Q: The target is the bacterial FAD assembly factor SdhE: MSAETIKIELNSDEALILFELLSRYSDTDELAIEDQAEQRVMWNLCCDLEKLLIEPFSNNYREMVVDARSRIRDSKE

The starting nanobody, numbered sequentially along its chain, is: QLQLVESGGGLVQAGGSMRLSCAASRNIKYFLMGWHRQAPGKQRELVAKIGKESTGYADSVKGRFTISRDNTKNTVYLQMNSLKVEDTAVYYCVVWDHYEVENYWGQGTQVTVSS

Predicted complex (target, then binder):
Amino acid sequence: MSAETIKIELNSDEALILFELLSRYSDTDELAIEDQAEQRVMWNLCCDLEKLLIEPFSNNYREMVVDARSRIRDSKE
Amino acid sequence: QLQLVESGGGLVQAGGSMRLSCAASRNIKYFLMGWHRQAPGKQRELVAKIGKESTGYADSVKGRFTISRDNTKNTVYLQMNSLKVEDTAVYYCVVWDHYEVENYWGQGTQVTVSS
């Protein structure tokens, strides 16, 4: 079995708004809401993750987050 | 520390209804919360969960159980209808506190469904 994948579907409007938000973050390293539509998209994403994830109730969730951060973080070269 | 207290459990006949309550010791706003249950000889399983705008249910309880939240009382409810003997378990509420990076569990309330 390959690594687990979580899938979230966005409609085209949500994708445009999320793209603009994330593009500004990538340019500024600041995650700031500049339009209420961005707030709505962020809430929708959180809702989707809440529906999909069961891990937050695990006894070792803190360790899982620490381990996930380690796997995701860029490696040094 | 956040404390959770379950109440509302007890004995009920199959086909009956019961509402469990989970009261939090402080404001929990829109934290992700859930109800789990553990039947005799079984592993603890998620029954229902509620977030800011989301709910989720185990397949075995869909259509029969409803989770809800009253933020003015810092309380989450589990309405259980059409109860079956298989629903007999200790029911635990749980909350994930993103700020303290901890989940907190109640001590559980027994639900017994008699045939």

A: Every structure and binding outcome here is predicted from models of the complex, not measured.

Q: What does Gly34→Pro + Ser54→Arg do to the binder? Gly34 in CDR1 grazes target Phe57, while Ser54 in CDR2 hydrogen-bonds to target Glu50 and rests against Lys51.

A: It is expected to hurt badly, so the starting design remains the incumbent. The mutant has no reliable placement on the target. Proline may distort the backbone, or arginine may be repelled by target Lys51.

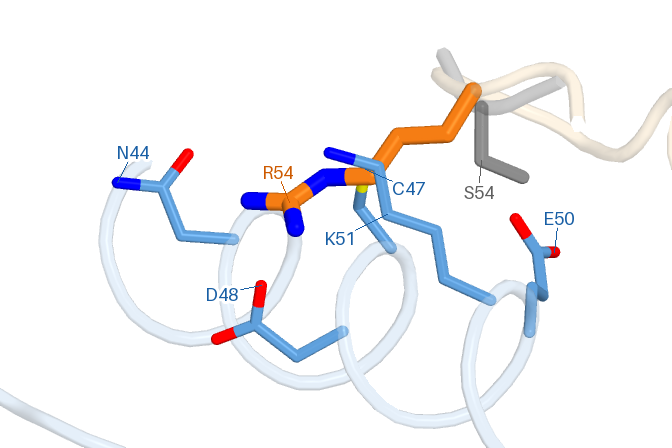
Ser54→Arg is overlaid on the earlier pose, with the old side chain gray, the new one orange, and target residues including Glu50 and Lys51 blue. Here and below, any dashes link polar atoms that lie close in one sampled model; only those that persist from model to model count as bonds in the text.

Q: What about Val94→Ala + Trp96→Leu + Asn103→Ala in CDR3? Val94 touches target Phe57, Trp96 lies against target Pro56 and Tyr61, and Asn103 hydrogen-bonds to that proline's backbone.

A: These swaps are expected to help, and all carry forward. Ala94 and Leu96 keep the same partners, Ala103 loses the hydrogen bond, and binder Lys49 leaves target Phe57. Binder Val101 gains target Tyr61 and Val65, so smaller side chains may let CDR3 settle against that helix.

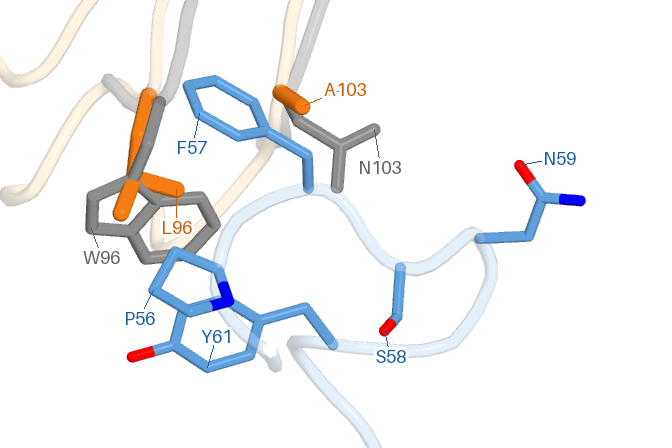
Trp96→Leu + Asn103→Ala appear beside target Pro56, Phe57 and Tyr61.

Q: And Leu32→Phe + Ala94→Tyr? Both old residues contact target Phe57, and Leu32 in CDR1 also meets target Glu50 and Pro56.

A: The pair is expected to hurt greatly, and no dependable complex emerges. Two added rings may crowd target Phe57.

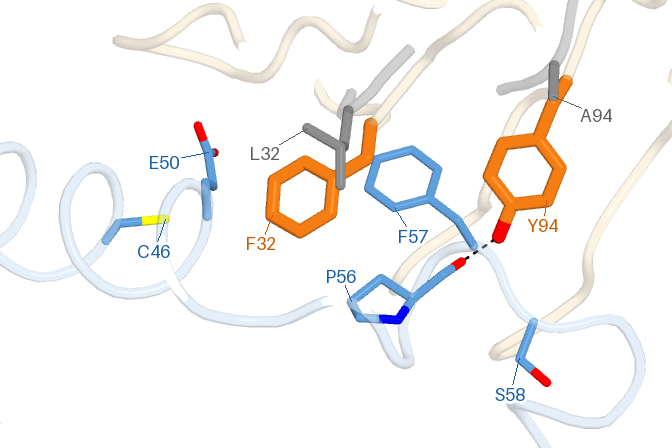
Leu32→Phe + Ala94→Tyr are shown with target Glu50, Pro56 and Phe57.

Q: How does Lys52→Arg + Ala94→Val fare? Lys52 in CDR2 lies on target Trp43, and Ala94 on target Phe57.

A: This mutant is expected to help and becomes the incumbent. Both positions keep their partners. Arginine's flat, charged end may suit the tryptophan ring, and valine may fill more space beside the phenylalanine, but neither swap can be credited alone.

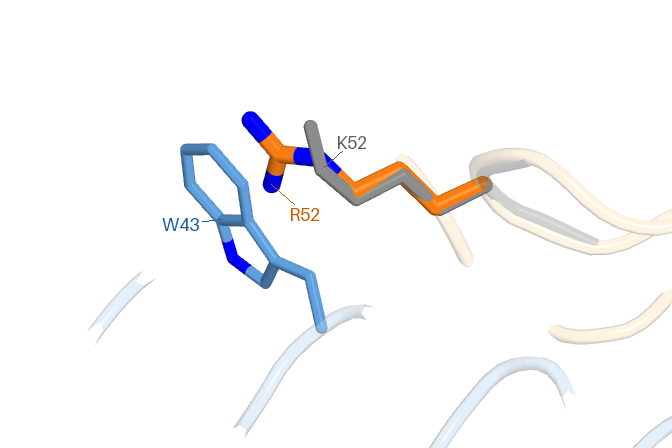
Lys52→Arg is drawn beside target Trp43.

Q: What of Lys49→Ile + Gly51→Lys + Glu102→Arg? Lys49 in CDR2 hydrogen-bonds to the target backbone at Glu50, Lys51 and Leu53. Binder Gly51 and Glu102 only brush target Glu50 and Arg62, respectively.

A: They are expected to hurt severely, leaving the binder's position uncertain. Isoleucine cannot donate lysine's side-chain hydrogen bonds, a plausible cause, though the other swaps may contribute.

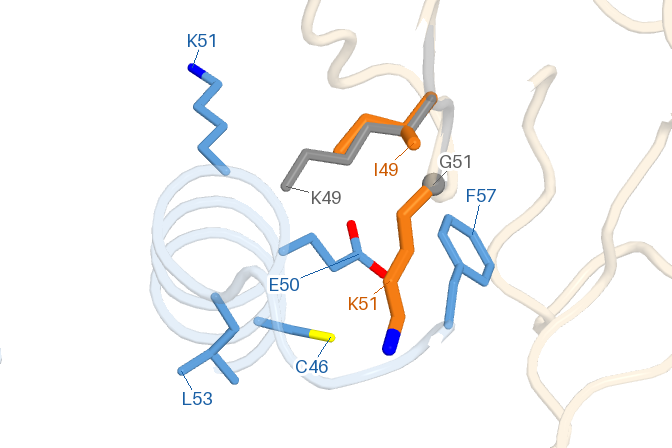
Lys49→Ile + Gly51→Lys are overlaid on the earlier pose near target Glu50, Lys51 and Leu53.

Q: What happens with Leu32→Trp + Ser54→Tyr? Leu32 meets target Glu50, Pro56 and Phe57. Ser54 touches target Cys47 and Lys51 and hydrogen-bonds to Glu50.

A: This is expected to hurt a great deal. Trp32 adds target Leu53, and Tyr54 trades the hydrogen bond for packing on Glu50. Binder Lys49 and Arg52 also gain contacts, so the contacts offer no clear explanation.

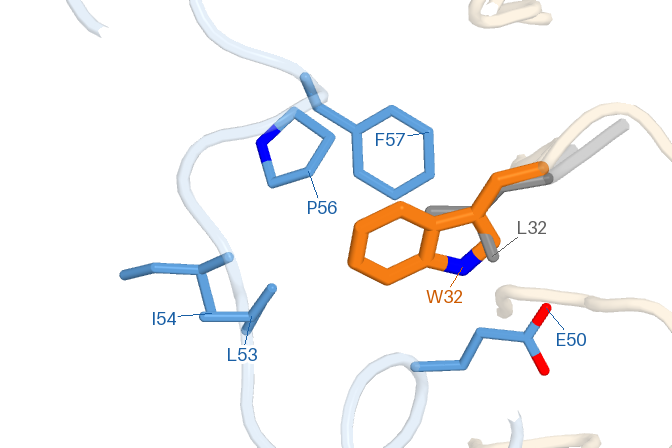
Leu32→Trp sits among target Glu50, Leu53, Pro56 and Phe57.

Q: And Leu32→Tyr + Ser54→Arg, replacing the same two neighbors of target Glu50?

A: The swaps are expected to hurt badly, with no trustworthy bound arrangement. A ring may be too bulky at binder position 32, and arginine again brings positive charge near target Lys51.

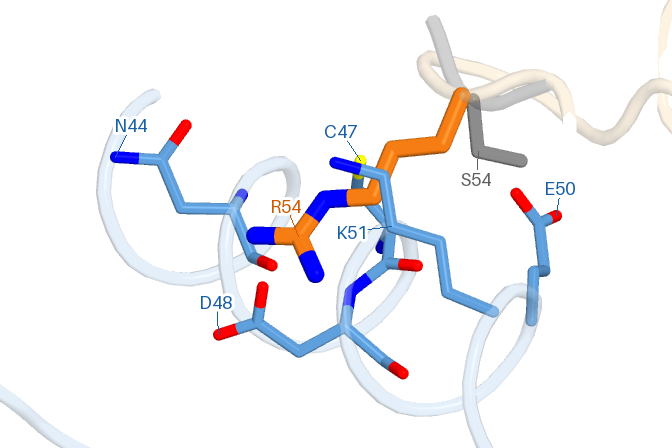
Ser54→Arg is superimposed on the earlier pose by target Cys47, Glu50 and Lys51.

Q: How about Gly34→Arg + Ser54→Asp? Gly34 skims target Phe57, and Ser54 bonds to target Glu50.

A: Together they are expected to hurt heavily, and the complex is unresolved. Arginine may not fit where glycine sits, while aspartate may be repelled by target Glu50.

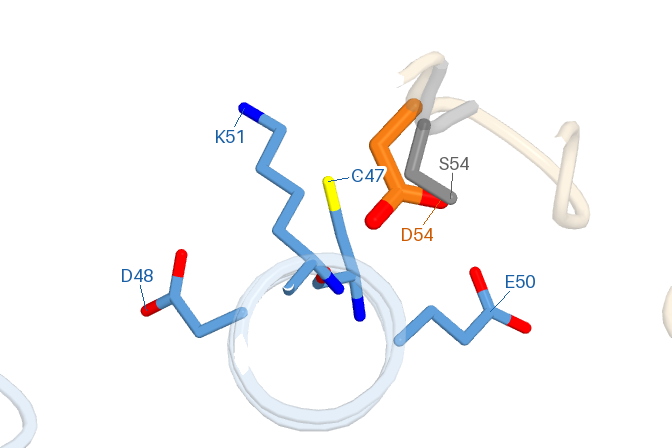
Ser54→Asp is placed on the earlier pose near target Asp48, Glu50 and Lys51.

Q: What does Ser54→Leu + Leu96→Lys do? Ser54 faces target Cys47, Glu50 and Lys51, and Leu96 covers target Pro56 and Tyr61.

A: It is expected to hurt greatly. No reliable contacts can be read, but leucine cannot keep serine's hydrogen bond, and lysine probably puts a charge on a largely nonpolar patch.

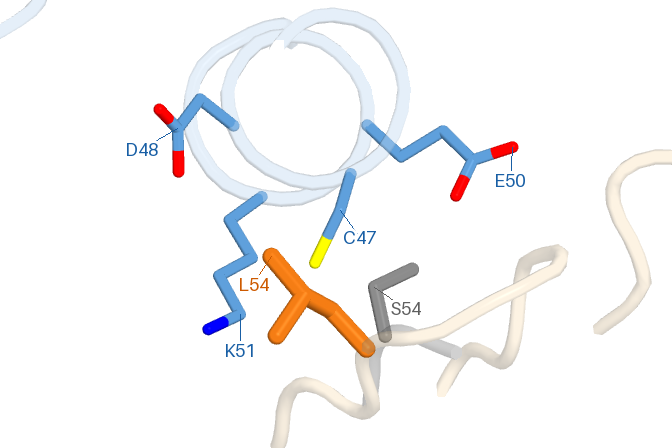
Ser54→Leu is overlaid on the earlier pose beside target Cys47, Glu50 and Lys51.

Q: And Arg52→Leu + Val95→Ile? Arg52 rests on target Trp43, while Val95 in CDR3 scarcely reaches target Phe57.

A: This mutant is expected to hurt. Both contacts persist, and binder Ala103 now packs against target Phe57. Losing a positive charge next to the tryptophan ring may matter, though the effect of Ile95 cannot be separated.

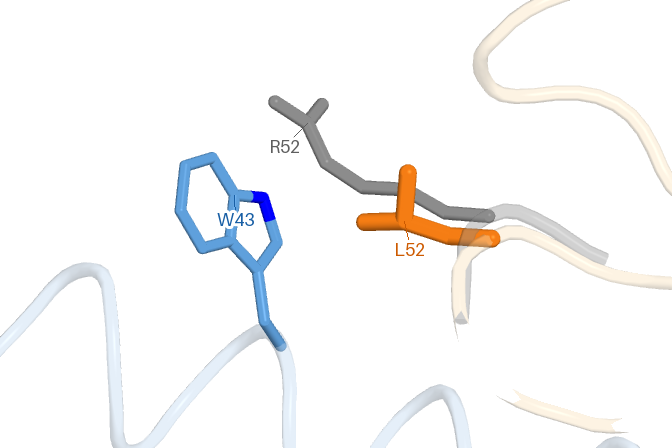
Arg52→Leu is shown with target Trp43.

Q: What about Thr55→Asp + Val94→Phe + Val101→Glu? Thr55 in CDR2 grazes target Lys51, Val94 meets target Phe57, and Val101 lies against target Tyr61, Arg62 and Val65.

A: The combination is expected to hurt severely and yields no convincing placement. Phe94 may be too large, and Glu101 may spoil nonpolar packing despite the nearby target arginine.

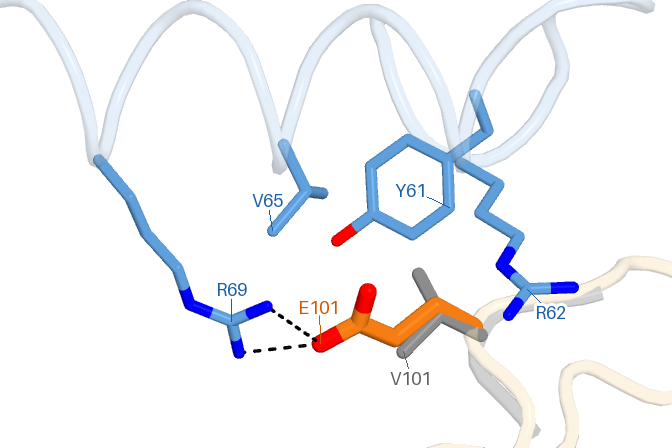
Val101→Glu appears with target Tyr61, Arg62, Val65 and Arg69.

Q: How does Lys49→Ile + Arg52→Glu compare? Lys49 bonds to the target backbone, and Arg52 contacts target Trp43.

A: It is expected to hurt badly, with the binding geometry left uncertain. Both positive charges go, probably sacrificing the backbone bonds and an attraction to the aromatic ring.

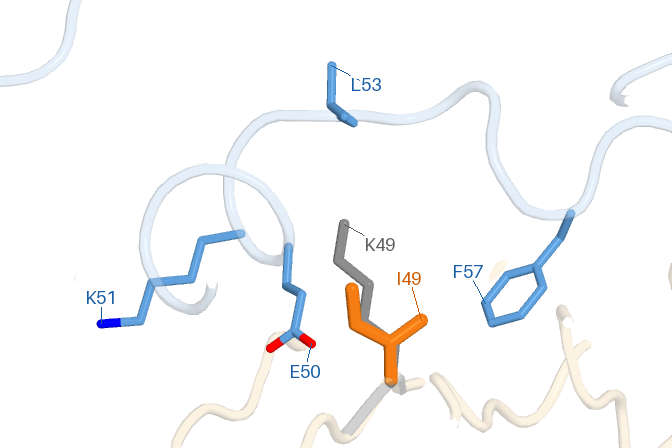
Lys49→Ile is superimposed on the earlier pose near target Glu50, Lys51 and Leu53.

Q: And Val94→Trp + Glu102→Tyr? Val94 sits against target Phe57, and Glu102 just brushes target Arg62.

A: These are expected to hurt a great deal. The new residues make the same contacts, which leaves the result unexplained, although tryptophan may be a strained fit at position 94.

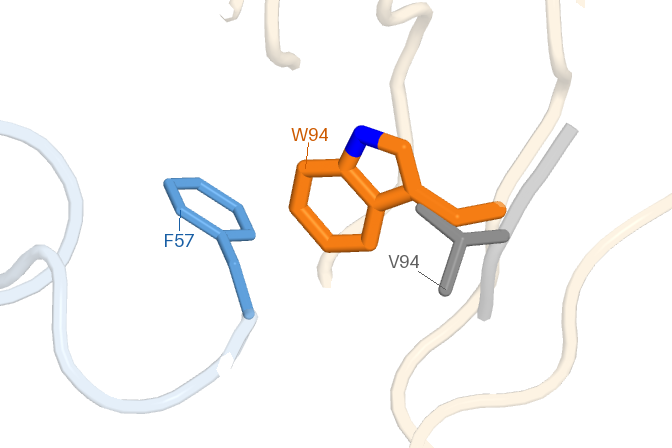
Val94→Trp is drawn next to target Phe57.

Q: What of Leu32→Ser + Gly34→Leu? Leu32 spans target Glu50, Pro56 and Phe57, and Gly34 lightly touches that phenylalanine.

A: The pair is expected to hurt heavily, and the binder finds no dependable position. Serine likely gives up nonpolar packing, while Leu34 may take space that target Phe57 needs.

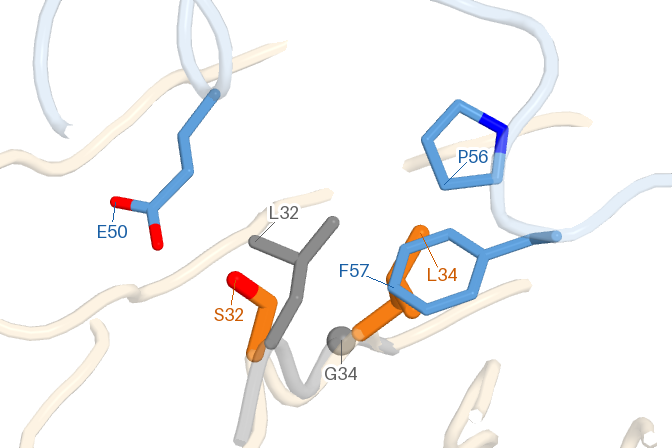
Leu32→Ser + Gly34→Leu are overlaid on the earlier pose with target Glu50, Pro56 and Phe57.

Q: What follows from Val94→Ala + Val101→Gly + Glu102→Val? Val94 contacts target Phe57, Val101 covers target Tyr61, Arg62 and Val65, and Glu102 skims that arginine.

A: This is expected to hurt greatly, with no reliable complex. An earlier incumbent carries Ala94, so suspicion falls more on the other swaps, especially glycine, which removes a packing side chain and may loosen CDR3.

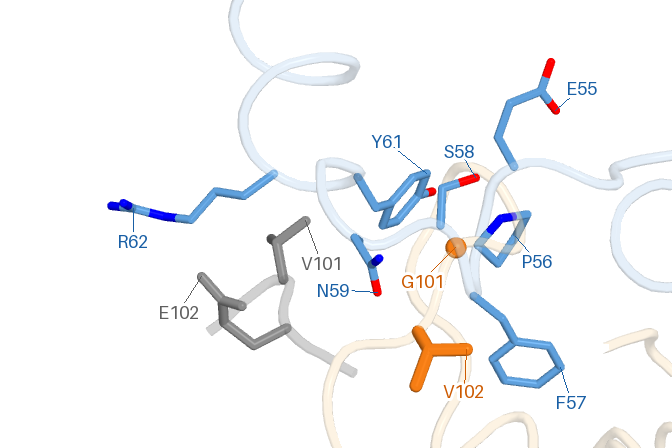
Val101→Gly + Glu102→Val are placed on the earlier pose near target Phe57, Tyr61 and Arg62.

Q: And Gly34→Tyr + Lys49→Glu + Gly51→Asn? The glycines graze target Phe57 and Glu50, respectively, and Lys49 bonds to the target backbone.

A: They are expected to hurt severely, and no placement is convincing. Glutamate would face backbone oxygens that favor a positive donor, and replacing either glycine could add crowding.

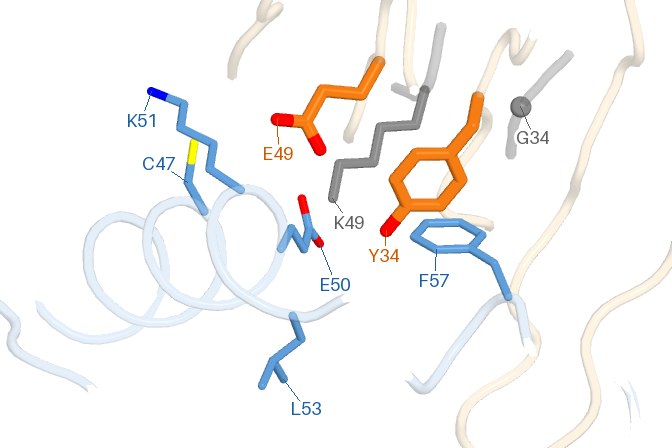
Lys49→Glu + Gly34→Tyr appear with target Glu50, Lys51, Leu53 and Phe57.

Q: How about Leu32→Phe + Arg52→Trp? Leu32 touches target Glu50, Pro56 and Phe57, and Arg52 touches target Trp43.

A: The mutant is expected to hurt badly. Those contacts all survive, and the backbone of Trp52 adds a hydrogen bond to target Glu50, so contacts do not explain it. Every mutant with a ring at binder position 32 fares poorly, suggesting a shape mismatch.

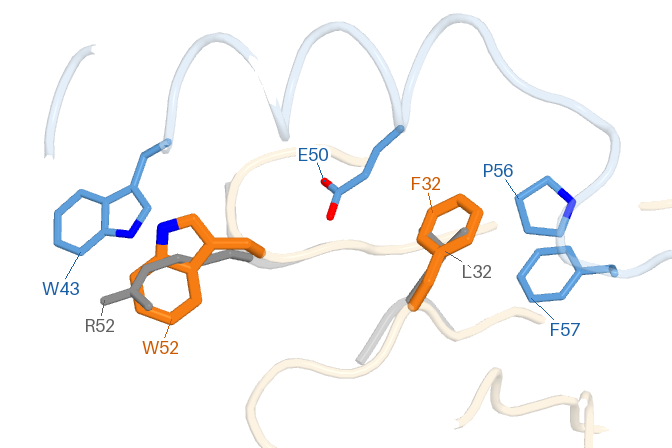
Leu32→Phe + Arg52→Trp are shown with target Trp43, Glu50, Pro56 and Phe57.

Q: What does Gly51→Leu + Val94→Ala + Val101→Leu do? Gly51 brushes target Glu50, Val94 meets target Phe57, and Val101 lies on target Tyr61, Arg62 and Val65.

A: It is expected to hurt greatly. Leu51 packs against target Cys46, Cys47 and Glu50, and Leu101 adds a backbone hydrogen bond with target Arg62. Binder Lys49 gains a salt bridge to target Glu50 but loses its backbone bonds to Lys51 and Leu53, and binder Ser54 loses its hydrogen bond. Bulk at binder position 51 may push CDR2 out of place.

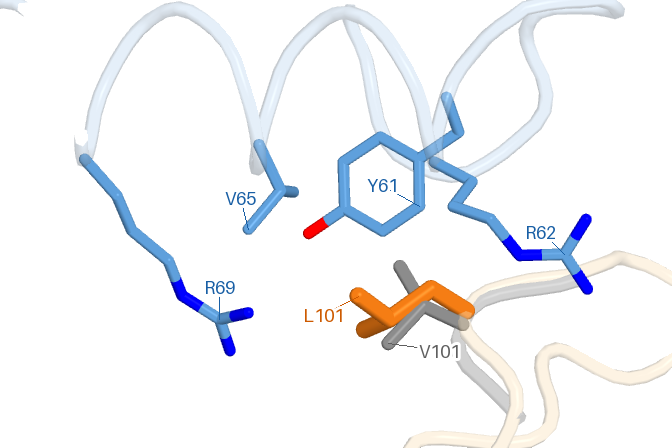
Val101→Leu is drawn beside target Tyr61, Arg62 and Val65.

Q: And Ser54→Tyr + Ala103→Asn? Ser54 bonds to target Glu50 and touches Cys47 and Lys51, while Ala103 grazes target Pro56 and Phe57.

A: The swaps are expected to help, making this the incumbent. Tyr54 packs along target Cys47, Glu50 and Lys51. Asn103 hydrogen-bonds to the target backbone at Pro56 and Ser58, and both it and binder Lys49 now lie against target Phe57. Either swap may supply the gain. The result also suggests that Trp32 is the liability in Leu32→Trp + Ser54→Tyr.

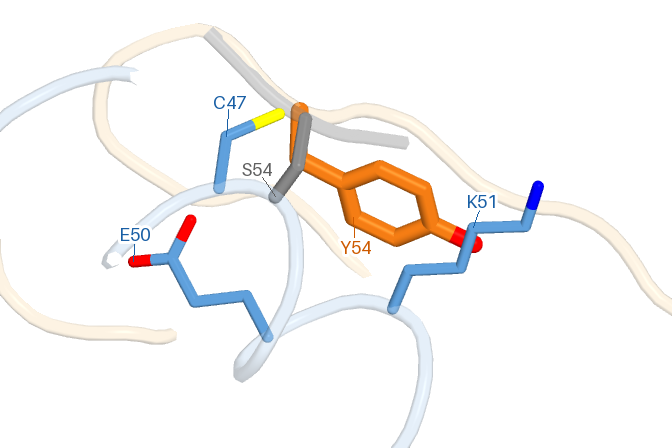
Ser54→Tyr appears beside target Cys47, Glu50 and Lys51.

Q: Which design ranks best overall?

A: That incumbent does, differing from the start by Lys52→Arg + Ser54→Tyr + Trp96→Leu. Together these are expected to help greatly, though confidence in the modeled interface is moderate. Its sequence is: QLQLVESGGGLVQAGGSMRLSCAASRNIKYFLMGWHRQAPGKQRELVAKIGREYTGYADSVKGRFTISRDNTKNTVYLQMNSLKVEDTAVYYCVVLDHYEVENYWGQGTQVTVSS

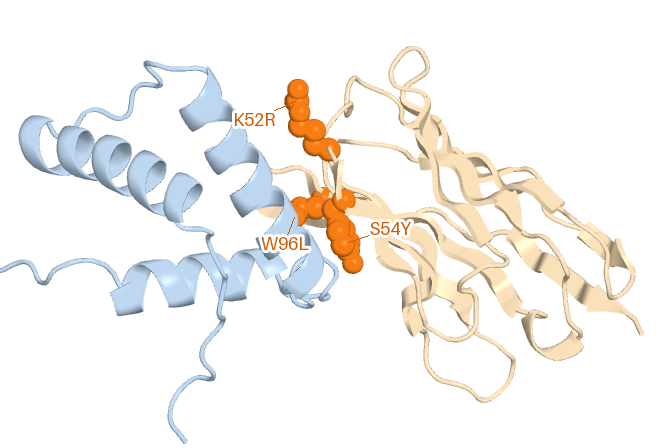
The whole final complex shows the target in pale blue, the binder in pale orange, and side chains that differ from the start as orange spheres.

Q: What does this target want from a binder?

A: The predictions favor a snug pocket around target Phe57, lined by binder Leu32 and Val94 with framework His36, Leu46 and Trp105. They favor hydrogen-bond donors to the target backbone, supplied by Lys49 and Asn103, and aliphatic Leu96 and Val101 over target Pro56, Tyr61 and Val65. Along the target helix facing CDR2, the preferred design sets Arg52 on target Trp43, Glu53 in a salt bridge with target Arg40, and Tyr54 across target Cys47, Glu50 and Lys51.

In the binder, the predictions disfavor aromatic rings at 32 or 94, replacing Gly34, Gly51 or Lys49, losing the positive charge at 52, and adding charge at 54, 96 or 101. Because every mutant combines swaps, these preferences for individual positions remain inferences.